User: The target is the iron-sulfur cluster insertion protein ErpA from Alphaproteobacteria.

Target sequence: MEEIKGIRATKSAASKVVELMEAENSGEVMLRVSVAAGGCSGFEYSFALDDKETSQDIIFESNGIKLIIDEVSLDLLAGSEVDYVDDLAGASFRLKIPNATAACGCGISFSV

Starting binder sequence: GPHVEVSLDMMPKNGGWRMIVLMNVDGRPVIKQAVTVKSDRERDAFLDRMYREFLRQIPASKARRAYDRMRAFAAAQ

A model of the two together, with the target as the first chain:
Amino acid sequence: MEEIKGIRATKSAASKVVELMEAENSGEVMLRVSVAAGGCSGFEYSFALDDKETSQDIIFESNGIKLIIDEVSLDLLAGSEVDYVDDLAGASFRLKIPNATAACGCGISFSV
Amino acid sequence: GPHVEVSLDMMPKNGGWRMIVLMNVDGRPVIKQAVTVKSDRERDAFLDRMYREFLRQIPASKARRAYDRMRAFAAAQ
Repeated sequence: MEEIKGIRATKSAASKVVELMEAENSGEVMLRVSVAAGGCSGFEYSFALDDKETSQDIIFESNGIKLIIDEVSLDLLAGSEVDYVDDLAGASFRLKIPNATAACGCGISFSV
Repeated sequence: GPHVEVSLDMMPKNGGWRMIVLMNVDGRPVIKQAVTVKSDRERDAFLDRMYREFLRQIPASKARRAYDRMRAFAAAQ
């Protein structure tokens, strides 16, 4: 049984990150994965290129790129895999969240 | 007034709960905090602390409504 306490990227996601780094003439950058309030299932997640690490961040290496994620986001996303998918609906980074993590969560999300 | 989104997640951990509170104000994340609690007293203390943080970030009426909803949800767990 593979226990993944971090996050990982598919080869497709990694290739896209390298492409974006090269297109921007950016130095060493990382793919930031983070959560925020909202969304249908109690939170939403987002992706951004980032070159700054804070004391609350953890870095994982996968397929030649670095993924950066804050500790609280990691509590919710541990074991997830970042993919990049280009289909008829469009092209985007997507996150595959393990069923075990989703099944364990009890929560509410609302606006005020 | 501001558009405020709040989430609370509670995950079983070591006989207690890992609690995670997220809040956005106008689409910007402003609260992202987690704690592990072992009792109802610790759970309620964390929610009270989040209420104080809400009061620093959003209008009092919105802070109270968010707190009440989180408190009711947590008590039902």

Reply: All structures and effects described here are unverified predictions from a structural model, not measurements.

User: The starting binder is the template, meaning the best design so far. Where does a candidate with the mutations V6→A/R65→P land relative to it?

Reply: On par in predicted binding, so the template stays. Binder position 6, in the first strand, pairs with target F110 through the backbone, and alanine keeps both that hydrogen bond and the packing. R65, in the second helix, only grazes target V112, so proline has little contact to lose.

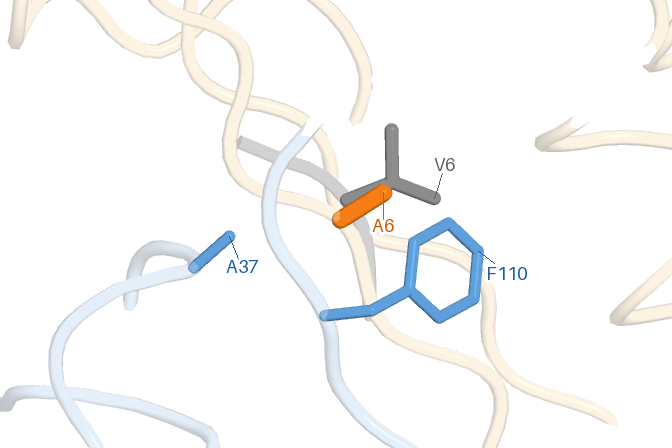
V6→A near target A37 and F110, with the old side chain in gray, the new one in orange and target residues in blue. Dashes in these pictures mark polar contacts in a single prediction; some don't hold up in repeat predictions, and the text doesn't count them.

User: Classify the effect of R18→M/I20→V/M70→L on binding as increased, decreased or unchanged.

Reply: Decreased, by prediction, so none is kept. In the binder's second strand, M18 rests against target D75 and L76 but cannot form arginine's salt bridge with D75. The shorter V20 keeps target L76 while trading D75 for F43, and L70 still meets target F110. The lost charge pair is a plausible cause, though it is not tested alone.

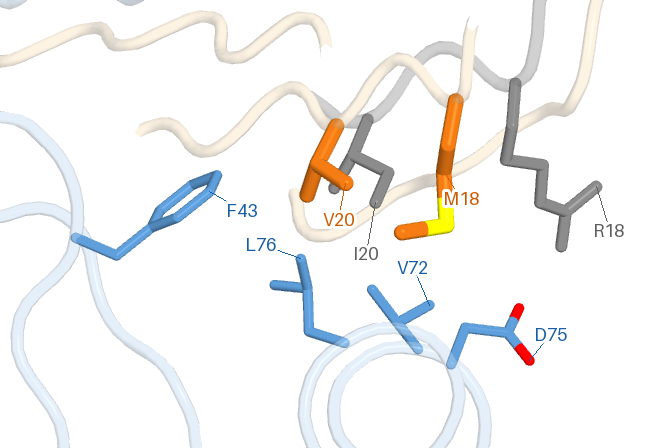
I20→V and R18→M with target F43, V72, D75 and L76.

User: Is K13→R expected to increase affinity?

Reply: No; no change is expected, and the template stands. K13 sits in a binder loop without a steady target contact, whereas arginine forms a salt bridge with target D75. Binder R18 already pairs with that carboxylate, so a second partner may add little. Binder S7 also loses its hydrogen bond to the backbone of target G42.

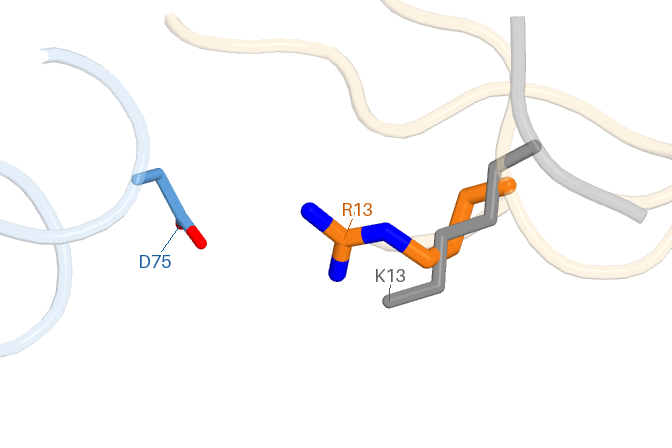
K13→R with target D75.

User: Judge L8→V/K32→M: does binding drop?

Reply: Yes, it is predicted to drop, and both are set aside. V8 keeps the backbone pairing with target I108. K32, in the binder's third strand, forms a salt bridge with target D70 and hydrogen bonds to S73 and the V35 backbone. Methionine has no amino group to do this and only leans on target V72, which makes it the likelier culprit.

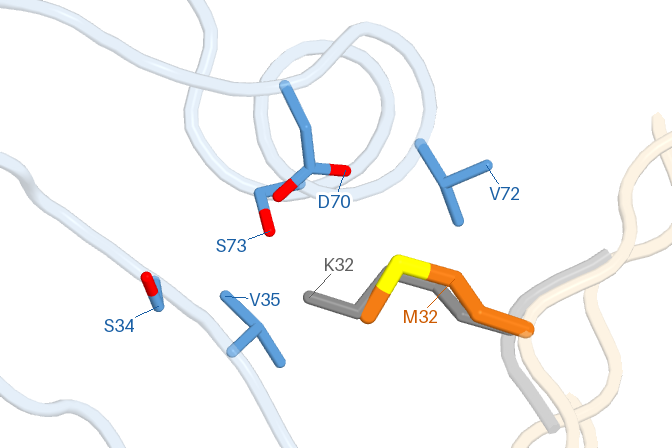
K32→M with target S34, V35, D70, V72 and S73.

User: Where does Q33→T/M70→L land relative to the template?

Reply: About level in the prediction, so neither is adopted. Binder position 33 hardly reaches target V72 with either side chain. In the second helix, leucine covers target F110 as methionine does, suggesting that either nonpolar residue suits this aromatic ring.

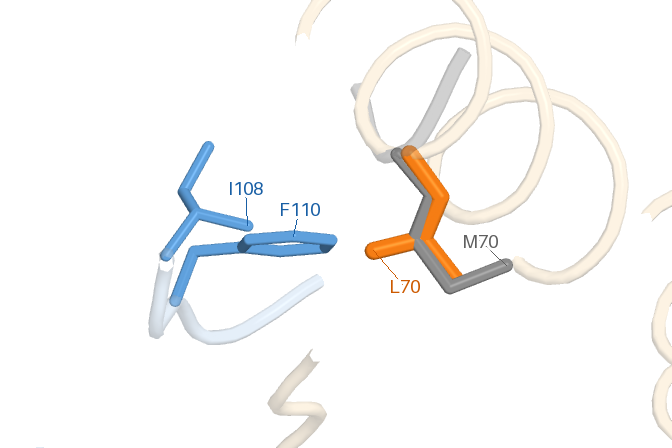
M70→L with target I108 and F110.

User: How would you classify the effect of N24→S on binding?

Reply: Increased, according to the model, and this candidate becomes the template. Serine, in the binder's second strand, preserves asparagine's packing and backbone hydrogen bond at target A37. Elsewhere, binder E5, R18 and L22 gain contact with target G38, D75 and F43 respectively, while S7 loses its bond to target G42. A smaller side chain may let the surfaces settle together, but the contacts give no clear explanation.

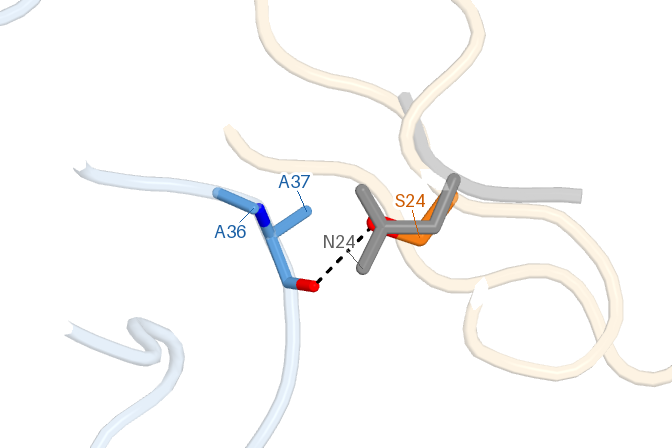
N24→S with target A36 and A37.

User: Is P29→S expected to raise affinity?

Reply: No; it is expected to stay about the same, so proline remains. Its ring, in the binder's third strand, rests on target A36, which serine only brushes. Binder E5 gains a hydrogen bond to target S111, so the lost contact may be either minor or offset.

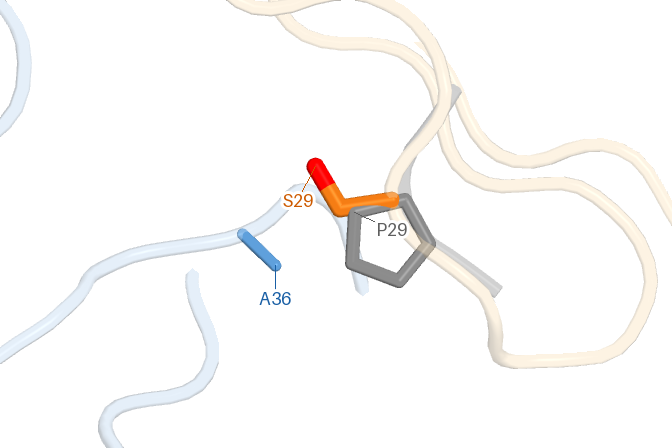
P29→S with target A36.

User: Does binding drop with L22→A/P29→A?

Reply: Yes, the model has it falling, and the template is unchanged. L22, in the binder's second strand, spans target V35, A36, A37 and F43, while alanine reaches only the last two. A29 also pulls back from target A36. Since serine is tolerated at 29, the loss of leucine's nonpolar bulk probably matters more.

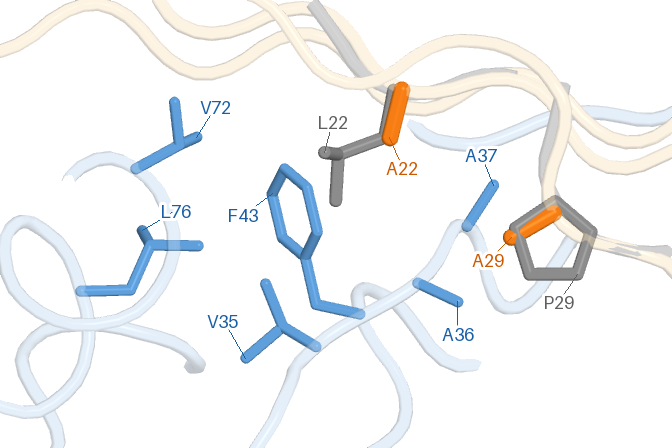
L22→A and P29→A with target V35, A36, A37, F43, V72 and L76.

User: Where does K32→H land?

Reply: Far below the template in predicted binding, so lysine stays. Histidine still touches target V72 but loses the salt bridge to D70 and the hydrogen bonds to V35 and S73. It is shorter and mostly uncharged, and this lone mutation suggests that the site needs lysine's reach and positive tip.

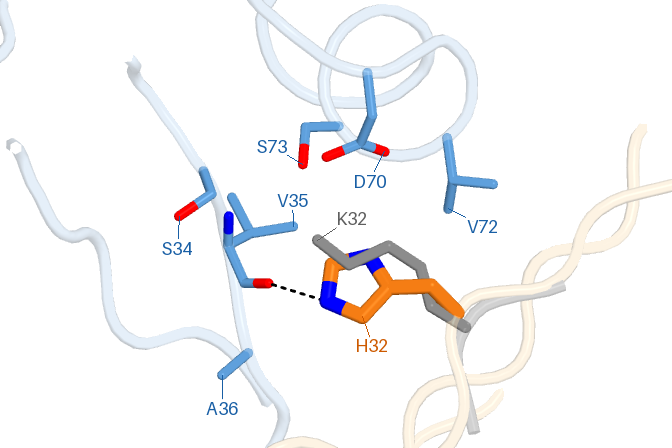
K32→H with target S34, V35, A36, D70, V72 and S73.

User: Classify the effect of K32→E/Q33→H/M70→R.

Reply: Greatly decreased, in the prediction, and nothing carries forward. The model finds no reliable bound arrangement, so the new contacts are unknown. Glutamate would put a negative charge near target D70, and arginine would bring a charge to the nonpolar contact with target F110. Either could hurt, while binder position 33 has little contact to begin with.

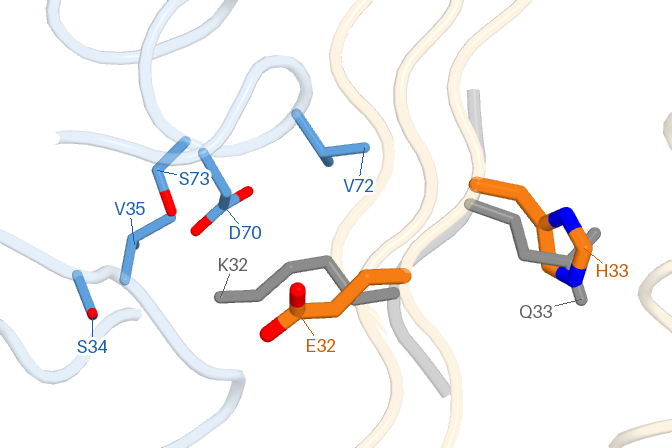
K32→E and Q33→H, laid onto the template's pose, with target S34, V35, D70, V72 and S73.

User: Should K13→G/A66→F increase affinity?

Reply: No; a large decrease is expected, and both are discarded. Glycine gives up only a glancing contact with target E2, though it may loosen the binder's loop. In the second helix, F66 meets target F110 and V112 as alanine does, but binder V4 loses its packing on V112 and K62 its hydrogen bond there. The large ring may crowd the target's tail, although its effect is not isolated.

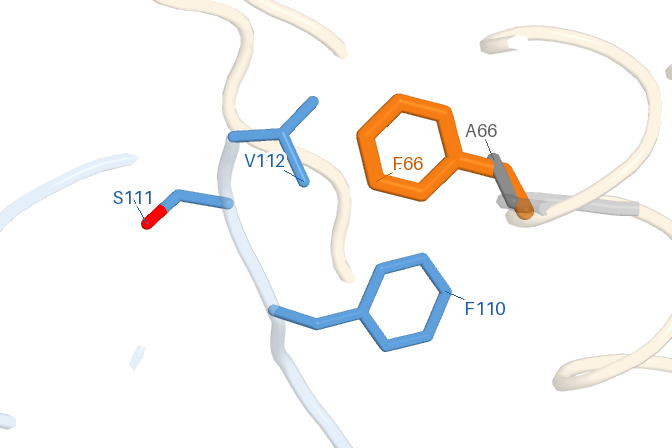
A66→F with target F110, S111 and V112.

User: Judge K32→R/M70→L: does binding drop?

Reply: Yes, a drop is predicted, so the template holds. Arginine keeps the salt bridge with target D70 and the hydrogen bond to V35, but misses S73. L70 still lies on target F110 and appears harmless alongside Q33→T. That points to position 32, where lysine's compact tip seems to fit better than arginine's broad, flat one.

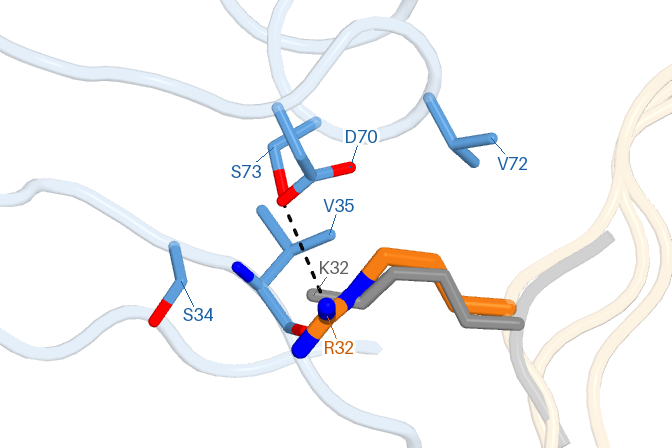
K32→R with target S34, V35, D70, V72 and S73.

User: Where does K13→R/D48→A/F54→M land relative to the template?

Reply: Above it in predicted binding, and all three join S24 in the new template. R13 exchanges a faint contact with target E2 for a salt bridge with D75. Positions 48 and 54, in the binder's first helix, have no steady target contact before or after, though they might influence the fold. K13→R alone makes no clear difference on the starting binder, so the bridge cannot simply take the credit.

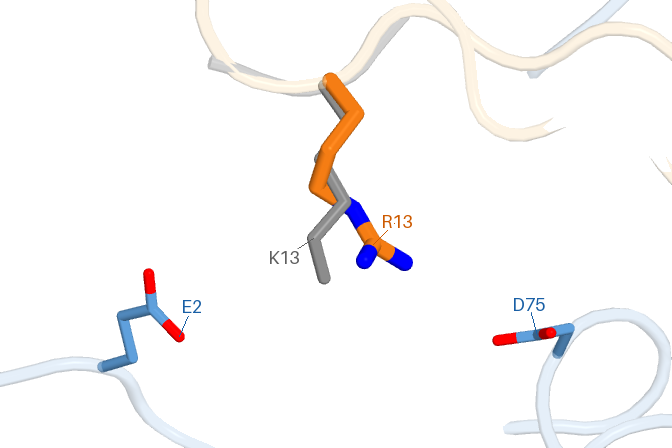
K13→R with target E2 and D75.

User: Is binding increased, decreased or unchanged by V4→F/I20→T/R69→Q?

Reply: Sharply decreased, by prediction, so none is retained. F4 keeps its pairing and packing with target V112, and Q69 stays against target F110. The smaller, more polar T20 holds target L76 but loses D75. Binder A66 also slips off target V112, and binder E5 comes near the like-charged target E44. The harm may be spread over several sites.

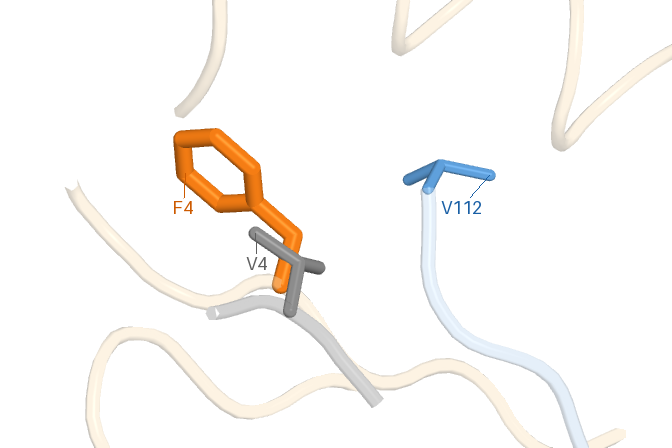
V4→F with target V112.

User: Is D9→F/Y51→E expected to increase affinity?

Reply: Yes, an increase is expected, and both enter the template. D9, in the binder's first strand, holds a carboxylate against the nonpolar target L76. Phenylalanine covers target G42 and F43 as well as L76, and binder S7 regains its hydrogen bond to G42. Position 51, in the first helix, has no steady target contact either way. The ring's better match to this hydrophobic patch is the likely reason, though the two mutations are not separated.

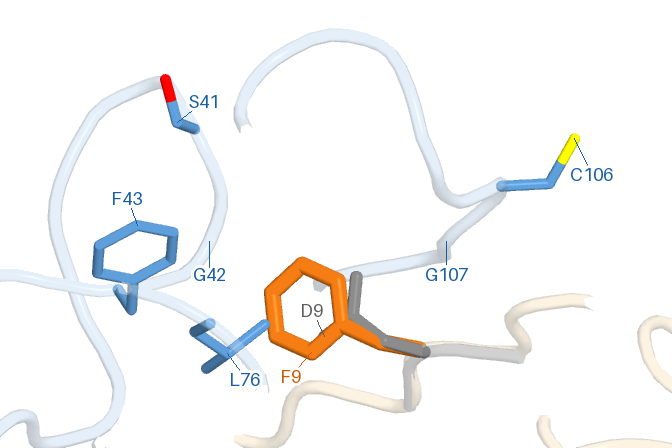
D9→F with target S41, G42, F43, L76, C106 and G107.

User: Does binding drop with V6→Y/L8→Y/R65→S?

Reply: Yes, computed binding drops, and the template is kept. The tyrosines preserve the backbone pairing with target F110 and I108, and S65 loses only a marginal touch on target V112. However, binder S24 and K62 lose their hydrogen bonds to target A37 and V112, and binder A66 leaves F110. Two bulky rings on one face of the strand may disturb the surrounding fit.

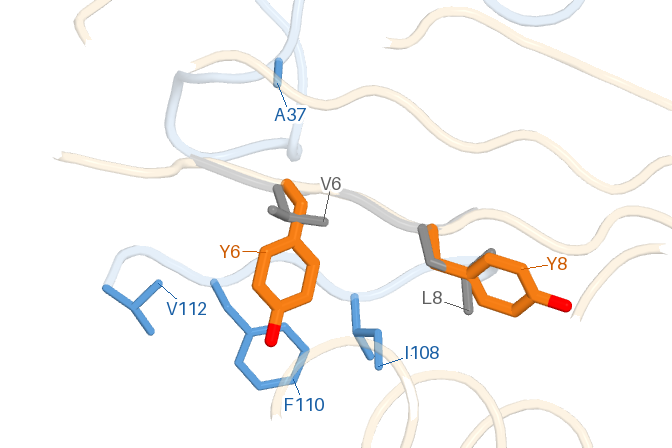
V6→Y and L8→Y with target A37, I108, F110 and V112.

User: Where does S7→T/M11→L/M23→W land?

Reply: Far below the template, as modelled, so none is taken up. T7 keeps its hold on target G42 and adds a hydrogen bond to S109, L11 moves from target D75 to C106, and W23, like methionine, scarcely meets target A37. Meanwhile binder F9 loses target G42, L22 loses A36, and S24 loses its bond to A37. Tryptophan may distort the second strand, but no one mutation can be blamed.

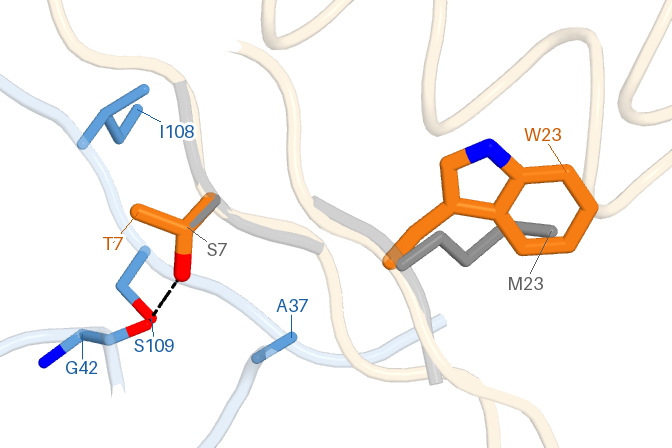
S7→T and M23→W with target A37, G42, I108 and S109.

User: Which design is best overall?

Reply: The one carrying D9→F/K13→R/N24→S/D48→A/Y51→E/F54→M. It is predicted to bind far better than the starting binder, with a confidently modelled interface.

Final sequence: GPHVEVSLFMMPRNGGWRMIVLMSVDGRPVIKQAVTVKSDRERDAFLARMEREMLRQIPASKARRAYDRMRAFAAAQ

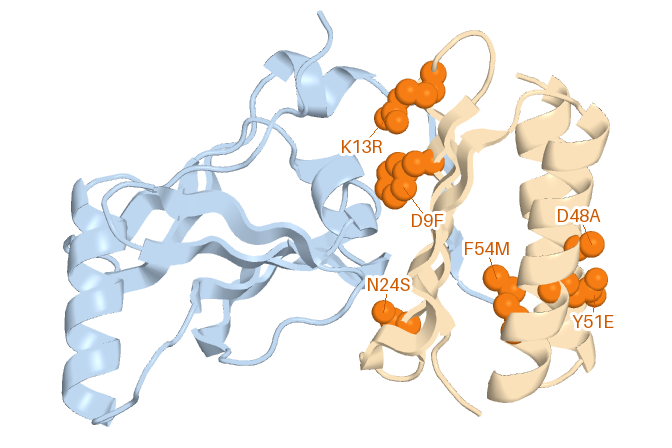
The whole final complex, with the target in pale blue, the binder in pale orange and side chains that differ from the start as orange spheres.

User: What does this target want from a binder?

Reply: The predictions favor a strand whose positions 4, 6, 8 and 10 pair through the backbone with target V112, F110, I108 and C106. A helix backs it, with binder A66, R69 and M70 on target F110, F73 on C106 through I108, and K62 bonded to V112.

The clearest preference is lysine at binder position 32, linking target V35, D70 and S73. Every candidate replacing it fares worse, even with arginine. The predictions also favor serine over asparagine at 24, beside target A37. On evidence from combined mutations, they favor sizeable nonpolar side chains at 9, 20 and 22, over the patch around target V35, F43 and L76, and arginine at 18, and possibly 13, facing target D75.

They argue against trimming 20 or 22 and against adding aromatic bulk at 4, 6, 8, 23 or 66, although those mutations are seen only in groups. Binder positions 29, 33 and 65 appear more forgiving.